The target was a chalcone isomerase domain-containing protein from Gammaproteobacteria.

Target sequence, possibly a single domain: MIYKVSFLLIALMSVKQTFAEELTTAPLYKQYDSWSYDHYRVITNNTRTLWFVDYYAISHRQNAQGDNALILTFIPDKLTQQKVRTATIEALEGSNLGINIHDPSIQKLANSLSVSLVKGDVIAIIYNGKSMQVQHNSDVIYQARSTSQQSMALSNIWLGESPVDDLL

Starting minibinder sequence: MRRLTPEEKTERLLERLRDPDTLRRALAAIRAGREGPRGTPGSRRLARALAPFAGKRPEDLTEEQLRVLAEEFRKFFDKYID

Co-folded model of the target and the binder:
Amino acid sequence: MIYKVSFLLIALMSVKQTFAEELTTAPLYKQYDSWSYDHYRVITNNTRTLWFVDYYAISHRQNAQGDNALILTFIPDKLTQQKVRTATIEALEGSNLGINIHDPSIQKLANSLSVSLVKGDVIAIIYNGKSMQVQHNSDVIYQARSTSQQSMALSNIWLGESPVDDLL
Amino acid sequence: MRRLTPEEKTERLLERLRDPDTLRRALAAIRAGREGPRGTPGSRRLARALAPFAGKRPEDLTEEQLRVLAEEFRKFFDKYID
């Protein structure tokens, strides 16, 4: 009797804790100050087009130290969180030979970047020599060391040896 | 915005493809084999389905052929766009 009750309570607490953790991790980066990229000068502007449909405008910028910023302005009316996640995972896989897409750091990056988007939304990816920050409309949604594998994998999507498109 | 049905998405793409500049861009992308070897399986499937259109000019296409283009593009775009 006591054993069966204790086992059931442990299982229920595990389910609640998992659900609560998922809910509380969504806004993990709200306490981070959003970085300005006004001092990053434009190197190249282009548009990513899927066949004949414009997907986002992209601005590649650099600061005086040569650190990169990538500013994406989305063109479609709406992209769901799941479609953004799918596109992010595909871009990471296609631009990073041999990447382990199941690595926890890669999954955390993809999940953090998986926000729903509407026309005109901006995703800013900013490197400053020590860290990399991702913003959605000036709200910080991800931050990591610039030399981490996930930070380097992210920049490879546009600036690597096998980018998703010949834009930059 | 309310979710569009597949039929409504196809009709929107069809209306865009009736614009001559849009149709020329689409046909140029088809001729170039857009998405090439680095494309996803879905992109490669689309390129194969559209190969019969690669030699066509805008004036060579019937309304029925434009609808086929719109439907094939809609199947591809459903993965990325609402």
């Amino acid at each position: 009797m006591i054993y069966k009750v204790s086992f059931l309570l442990i299982a229920l607490m595990s389910v609640k804790q998992t659900f609560a953790e998922e809910l509380t991790t969504a806004p993990l980066y709200k306490q981070y100050d959003s970085w300005s990229y006004d001092h990053y000068r434009v190197i190249t502007n282009n548009t990513r087009t899927l066949w004949f449909v414009d997907y986002y405008a992209i601005s590649h910028r650099q600061n005086a130290q040569g650190d990169n910023a990538l500013i994406l302005t989305f063109i479609p009316d709406k992209l769901t969180q799941q479609k953004v996640r799918t596109a992010t995972i595909e871009a990471l896989e296609g631009s990073n030979l041999g990447i382990n897409i199941h690595d926890p750091s890669i999954q955390k990056l993809a999940n953090s970047l998986s926000v729903s988007l509407v026309k005109g939304d901006v995703i800013a990816i900013i490197y400053n020599g020590k860290s990399m920050q991702v913003q959605h409309n000036s709200d910080v949604i991800y931050q990591a060391r610039s030399t981490s594998q996930q930070s380097m994998a992210l920049s490879n999507i546009w600036l690597g040896e096998s980018p998703v498109d010949d834009l930059l | 915005m309310r979710r569009l049905t597949p039929e409504e998405k196809t009709e929107r793409l069809l209306e865009r493809l009736r614009d001559p500049d849009t149709l020329r861009r689409a046909l140029a992308a088809i001729r170039a084999g857009r998405e090439g070897p680095r494309g996803t399986p879905g992109s490669r499937r689309l390129a194969r389905a559209l190969a019969p259109f690669a030699g066509k000019r805008p004036e060579d296409l019937t309304e029925e052929q434009l609808r086929v283009l719109a439907e094939e593009f809609r199947k591809f775009f459903d993965k990325y766009i609402d």

All structures and binding outcomes here were predicted by computation, and none was measured in an assay.

The first candidate carried p.Ala26Asp, in the binder's second helix, where alanine lay against target Phe52. Predicted affinity decreased sharply. The aspartate still met the ring, but binder Leu17 and Thr22 lost contact with it, and binder Arg25 lost its salt bridge to target Asp54. A carboxylate probably suited this nonpolar patch poorly, and the starting design remained the parent.

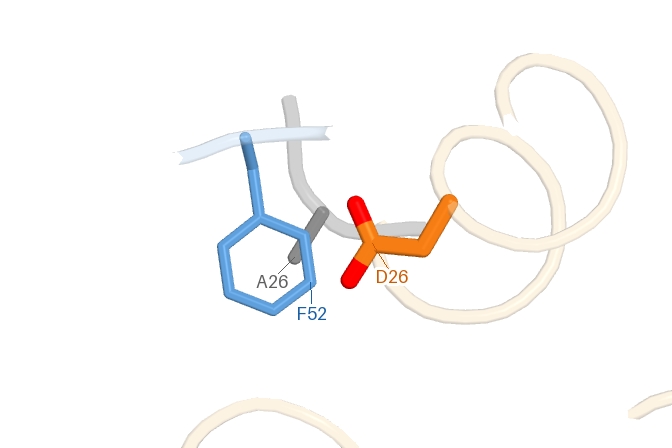
The p.Ala26Asp site beside target Phe52, with the old side chain gray, the new one orange and target residues blue. Dashes in these pictures mark polar contacts in a single prediction; a bond that most other predictions lack is treated as absent in the text.

The substitution p.Ala49Ile enlarged a third-helix residue that had no steady contact with the target. The modelled interaction was essentially unchanged. Isoleucine made no lasting contact either, so its bulk apparently had nothing to act on, and it was not kept.

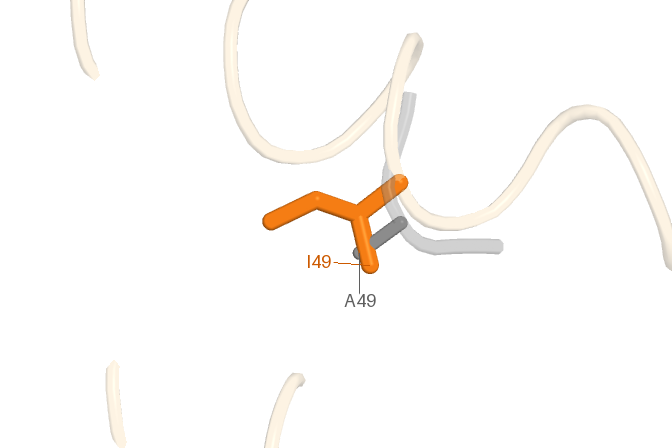
The p.Ala49Ile site, with no target residue near enough to draw.

In the fourth helix, p.Lys79Glu reversed the charge of a lysine that touched target Thr86 and formed a salt bridge with target Glu90. This candidate was expected to be a weaker binder. Both contacts disappeared and the glutamate sat near Glu90, suggesting that attraction had become repulsion.

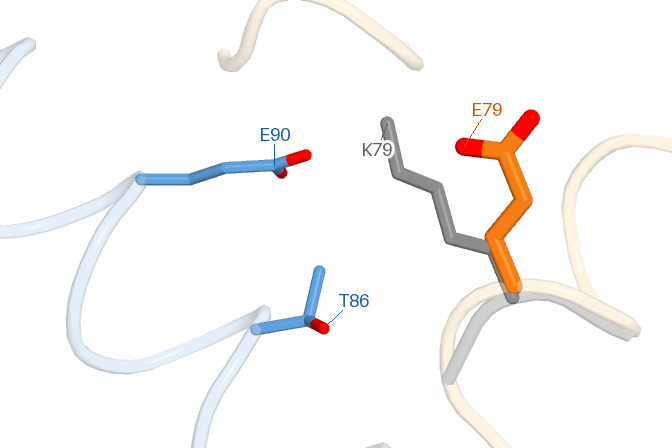
The p.Lys79Glu site with target Thr86 and Glu90.

Near the binder's C-terminus, p.Ile81Asp replaced a loop residue that nestled against target Tyr55, Pro76 and Leu79 and made a backbone hydrogen bond to target Lys83. The change was computed to be highly unfavorable. The candidate could not be placed reliably on the target, so its contacts were unknown. Burying a charge among those largely nonpolar side chains would plausibly have been costly.

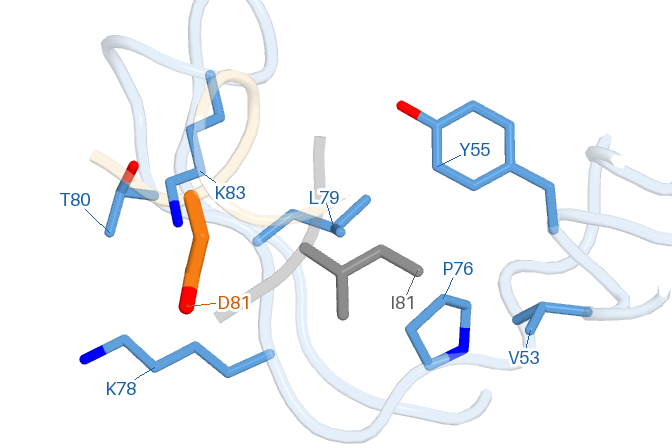
The p.Ile81Asp variant laid onto the parent's pose, near target Tyr55, Pro76, Leu79 and Lys83.

Next came p.Asp78Lys, at a fourth-helix residue whose backbone hydrogen-bonded to target Lys83. The modelled interaction became much weaker. That bond survived, but binder Ile81 left target Pro76 and Leu79, and binder Asp82 lost its backbone bond to target Lys78. A positive charge near these target lysines may have unsettled the binder's tail.

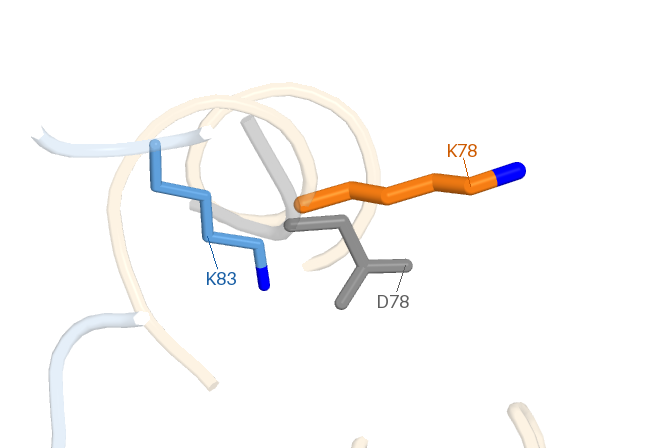
The p.Asp78Lys site with target Lys83.

With p.Tyr80Trp, a larger ring replaced a fourth-helix tyrosine that contacted target Leu50, Tyr55, Ala87 and Glu90 and hydrogen-bonded to the last of these. Predicted affinity fell. Tryptophan retained the other partners but lost Glu90 entirely, which suggested that tyrosine's hydroxyl was useful at this polar edge.

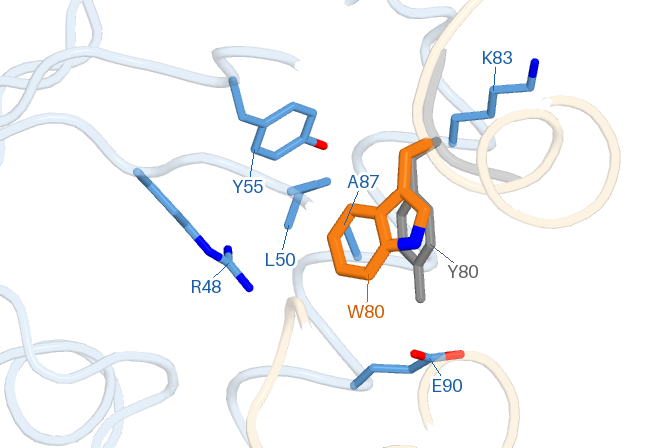
The p.Tyr80Trp site with target Leu50, Tyr55, Ala87 and Glu90.

In the first helix, p.Lys9Tyr removed a positive charge lying close to target Lys83. The substitution was computed to be unfavorable. Tyrosine found no stable partner on the target. The contacts did not explain the result, since removing a like charge might have been expected to help.

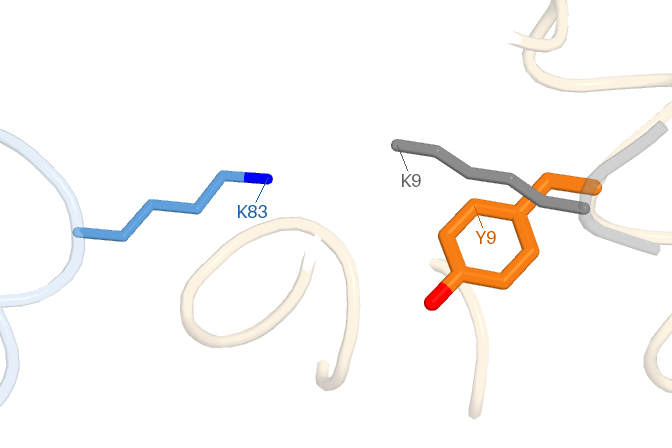
The p.Lys9Tyr site with target Lys83.

The candidate with p.Leu46Arg altered a third-helix leucine that rested on target Trp51. It was expected to bind more weakly than the parent. Arginine only grazed the indole, and binder Asp82 lost its contacts with target Lys78. Although other binder residues closed in on Trp51, they apparently could not make up for leucine's nonpolar fit.

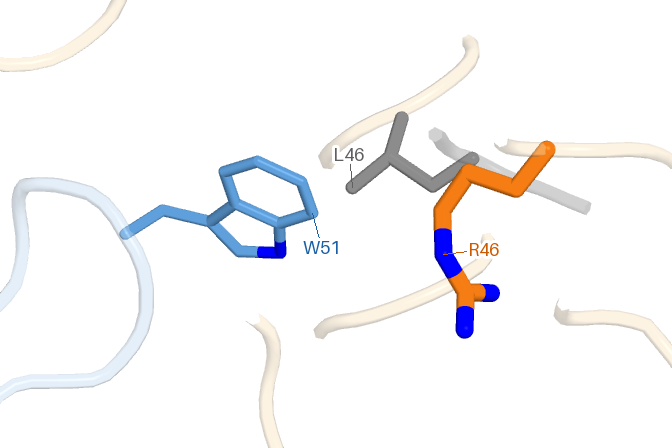
The p.Leu46Arg site with target Trp51.

The substitution p.Leu17Ser shortened a first-helix side chain that leaned on target Phe52. Predicted affinity decreased. Serine had no steady target contact and was probably too small and polar to cover the ring. New contacts farther along the binder, including a hydrogen bond from Ser43 to target Trp51, did not compensate.

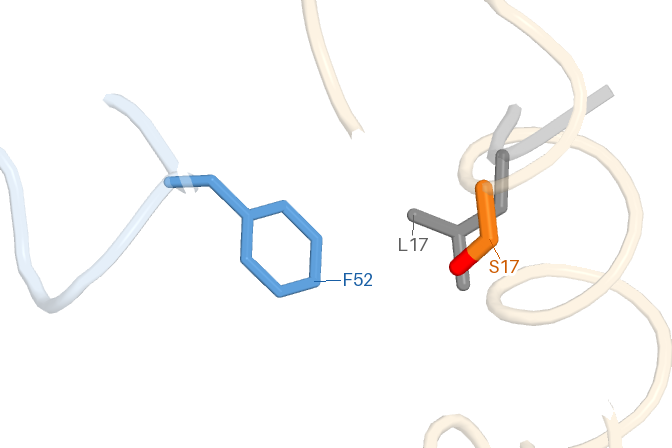
The p.Leu17Ser site with target Phe52.

In the second helix, p.Arg34Phe put an aromatic ring in place of an arginine that only brushed target Trp51. The modelled interaction weakened. Phenylalanine did not settle against the target, and contacts gained at other positions left the decline unexplained. An exposed hydrophobic group was one possible cost.

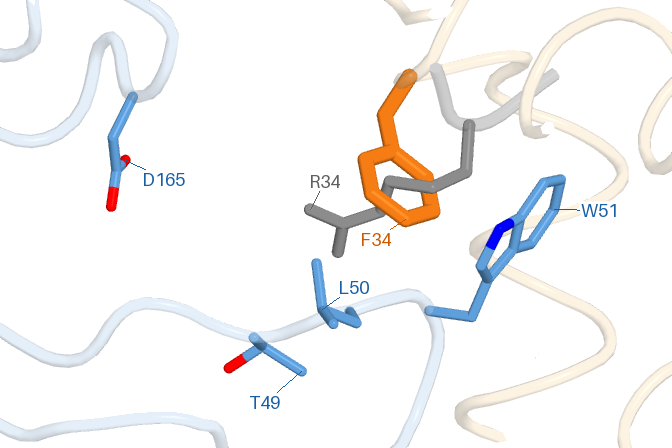
The p.Arg34Phe site with target Thr49, Leu50, Trp51 and Asp165.

The tail was changed by p.Ile81Val, which trimmed the isoleucine seated against target Tyr55, Pro76 and Leu79. This candidate was expected to be a weaker binder. Valine kept the same partners and the backbone bond to target Lys83, but presumably filled the space less fully. Together with the aspartate result, this suggested that both hydrophobicity and size mattered here.

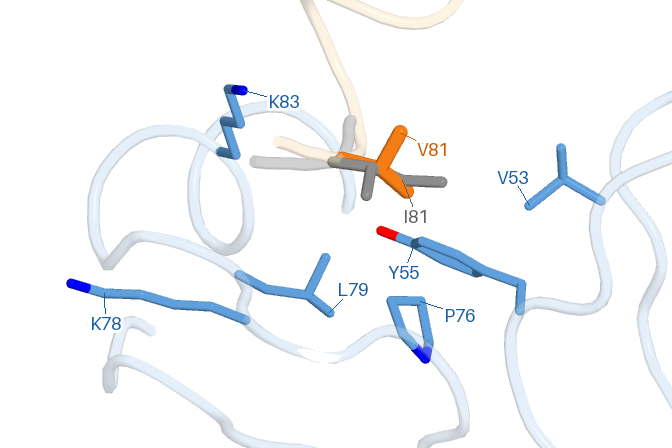
The p.Ile81Val site with target Tyr55, Pro76, Leu79 and Lys83.

Another candidate, p.Leu17Pro, replaced the first-helix leucine in contact with target Phe52. Predicted affinity dropped steeply. The binder shifted on the target, neither the proline nor binder Leu13 held contact with Phe52, and the bridge from binder Arg25 to target Asp54 was lost. Like serine, proline gave up the leucine's contact, and it may also have distorted the helix.

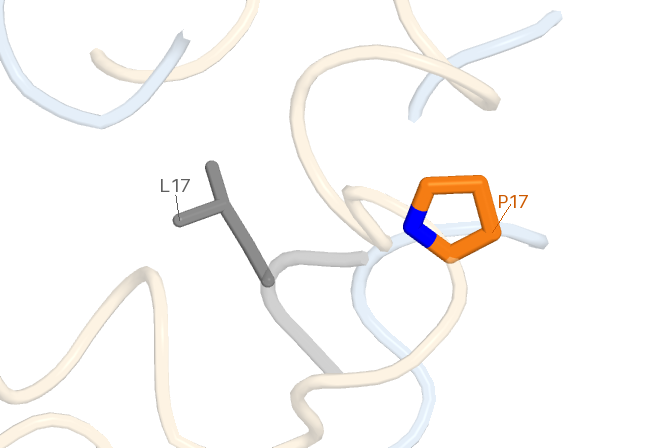
The p.Leu17Pro site, with the parent laid onto the new pose and no target residue near enough to draw.

The substitution p.Phe77Tyr added a hydroxyl to a fourth-helix ring that lay against target Leu50, Trp51, Phe52 and Val53. The modelled interaction grew stronger. Tyrosine stayed against Leu50, Phe52 and Val53 and also hydrogen-bonded to their backbone. Satisfying those main-chain groups likely outweighed the loss of the bridge between binder Arg25 and target Asp54. This candidate became the parent.

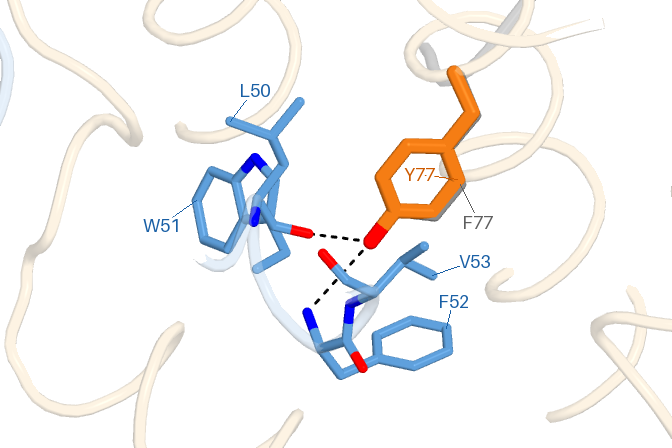
The p.Phe77Tyr site with target Leu50, Trp51, Phe52 and Val53.

In the loop before the third helix, p.Gly39Ala added a methyl group to a residue in glancing contact with target Glu90 and Gly94. Predicted affinity stayed about the same. Alanine had no persistent partner, while binder Thr40 came to touch Glu90. The loop seemed to accommodate the change without benefit, and glycine was retained.

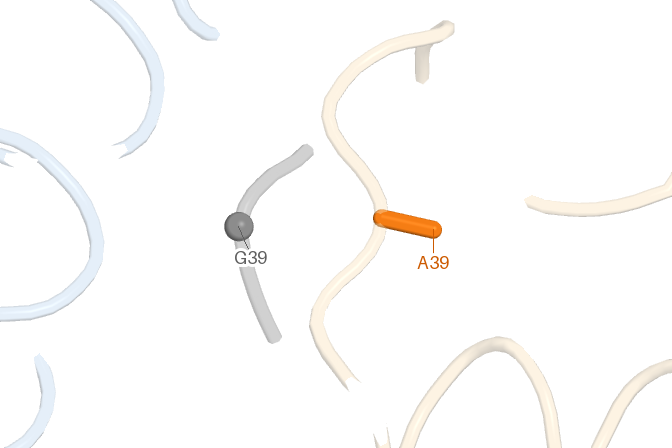
The p.Gly39Ala site, with the parent laid onto the new pose and no target residue near enough to draw.

Early in the third helix, p.Ser43Glu lengthened and charged a side chain that skimmed target Trp51. The change was computed to be highly favorable. Glutamate formed a salt bridge with target Arg48 and lay against Trp51, its length probably allowing it to do both. Binder Gly39 gained a backbone bond to target Val164, and binder Arg38 moved from target Pro163 to Asp165, although binder Lys79 lost its bridge to target Glu90. This candidate, which also carried Tyr77, became the parent.

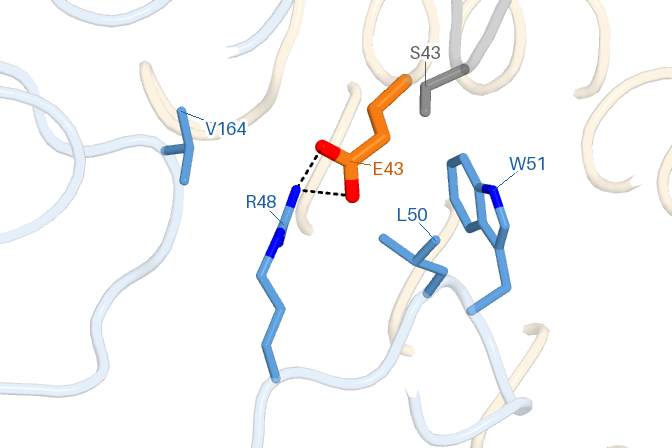
The p.Ser43Glu site with target Arg48, Leu50, Trp51 and Val164.

With p.Tyr77Trp, an indole replaced the tyrosine that lay along target residues 50 to 53 and hydrogen-bonded to their backbone. The candidate was expected to be a much weaker binder. Tryptophan kept the bond to target Leu50 but lost those to Phe52 and Val53, leaving Trp51 and Phe52 and reaching target Tyr55 instead. The site seemed to suit a six-membered ring, preferably with a hydroxyl.

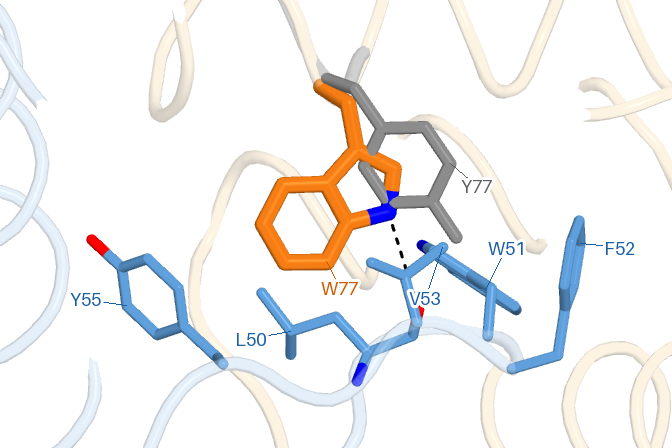
The p.Tyr77Trp site with target Leu50, Trp51, Phe52, Val53 and Tyr55.

The substitution p.Gly42Glu introduced an acid in the third helix, where glycine made only faint contact with target Glu90. The modelled interaction weakened greatly. The two carboxylates lay close together, binder Arg38 lost its salt bridge to target Asp166, and binder Gly39 lost its bond to target Val164. Repulsion, perhaps with crowding, probably displaced the loop.

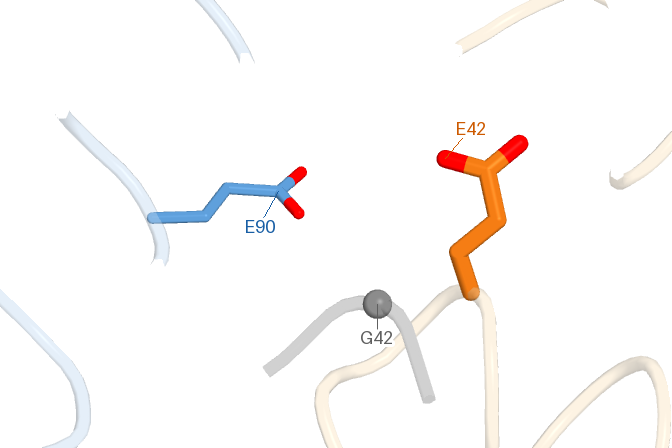
The p.Gly42Glu site with target Glu90.

The best design overall carried p.Phe77Tyr and p.Ser43Glu. It had a confidently modelled interface and was expected to be a much stronger binder than the starting design.

Final sequence: MRRLTPEEKTERLLERLRDPDTLRRALAAIRAGREGPRGTPGERRLARALAPFAGKRPEDLTEEQLRVLAEEFRKFYDKYID

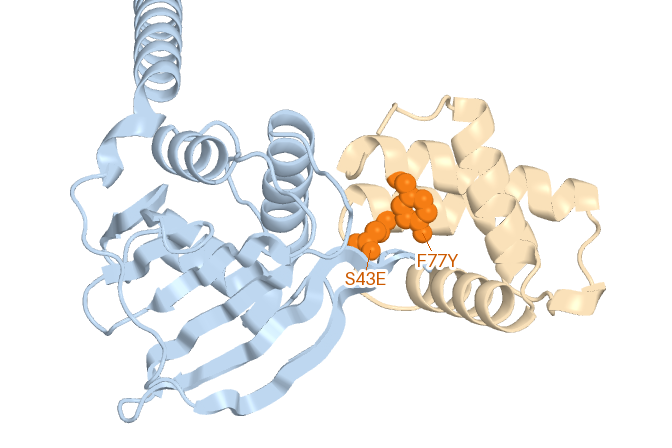
The final complex, with the target pale blue, the binder pale orange and the side chains that differ from the start as orange spheres.

Overall, the predictions favored nonpolar cover for target Trp51 and Phe52, supplied by binder Leu46 and Leu17 alongside Phe73 and Phe76, which were not varied. Isoleucine at binder position 81 suited the patch around target Tyr55 and Pro76. They also favored well-placed polar groups on the binder: Tyr77 for the backbone of target Leu50, Phe52 and Val53, Glu43 for target Arg48, and Tyr80 for target Glu90.

The predictions disfavored acids at binder positions 42 and 79 near target Glu90, lysine at 78 near target Lys83, and charges at the nonpolar positions 26, 46 and 81. They likewise argued against tryptophan at 77 or 80, serine or proline at 17, and valine at 81. Extra hydrophobic bulk at binder positions 9, 34 and 49 found no steady partner and brought no predicted gain.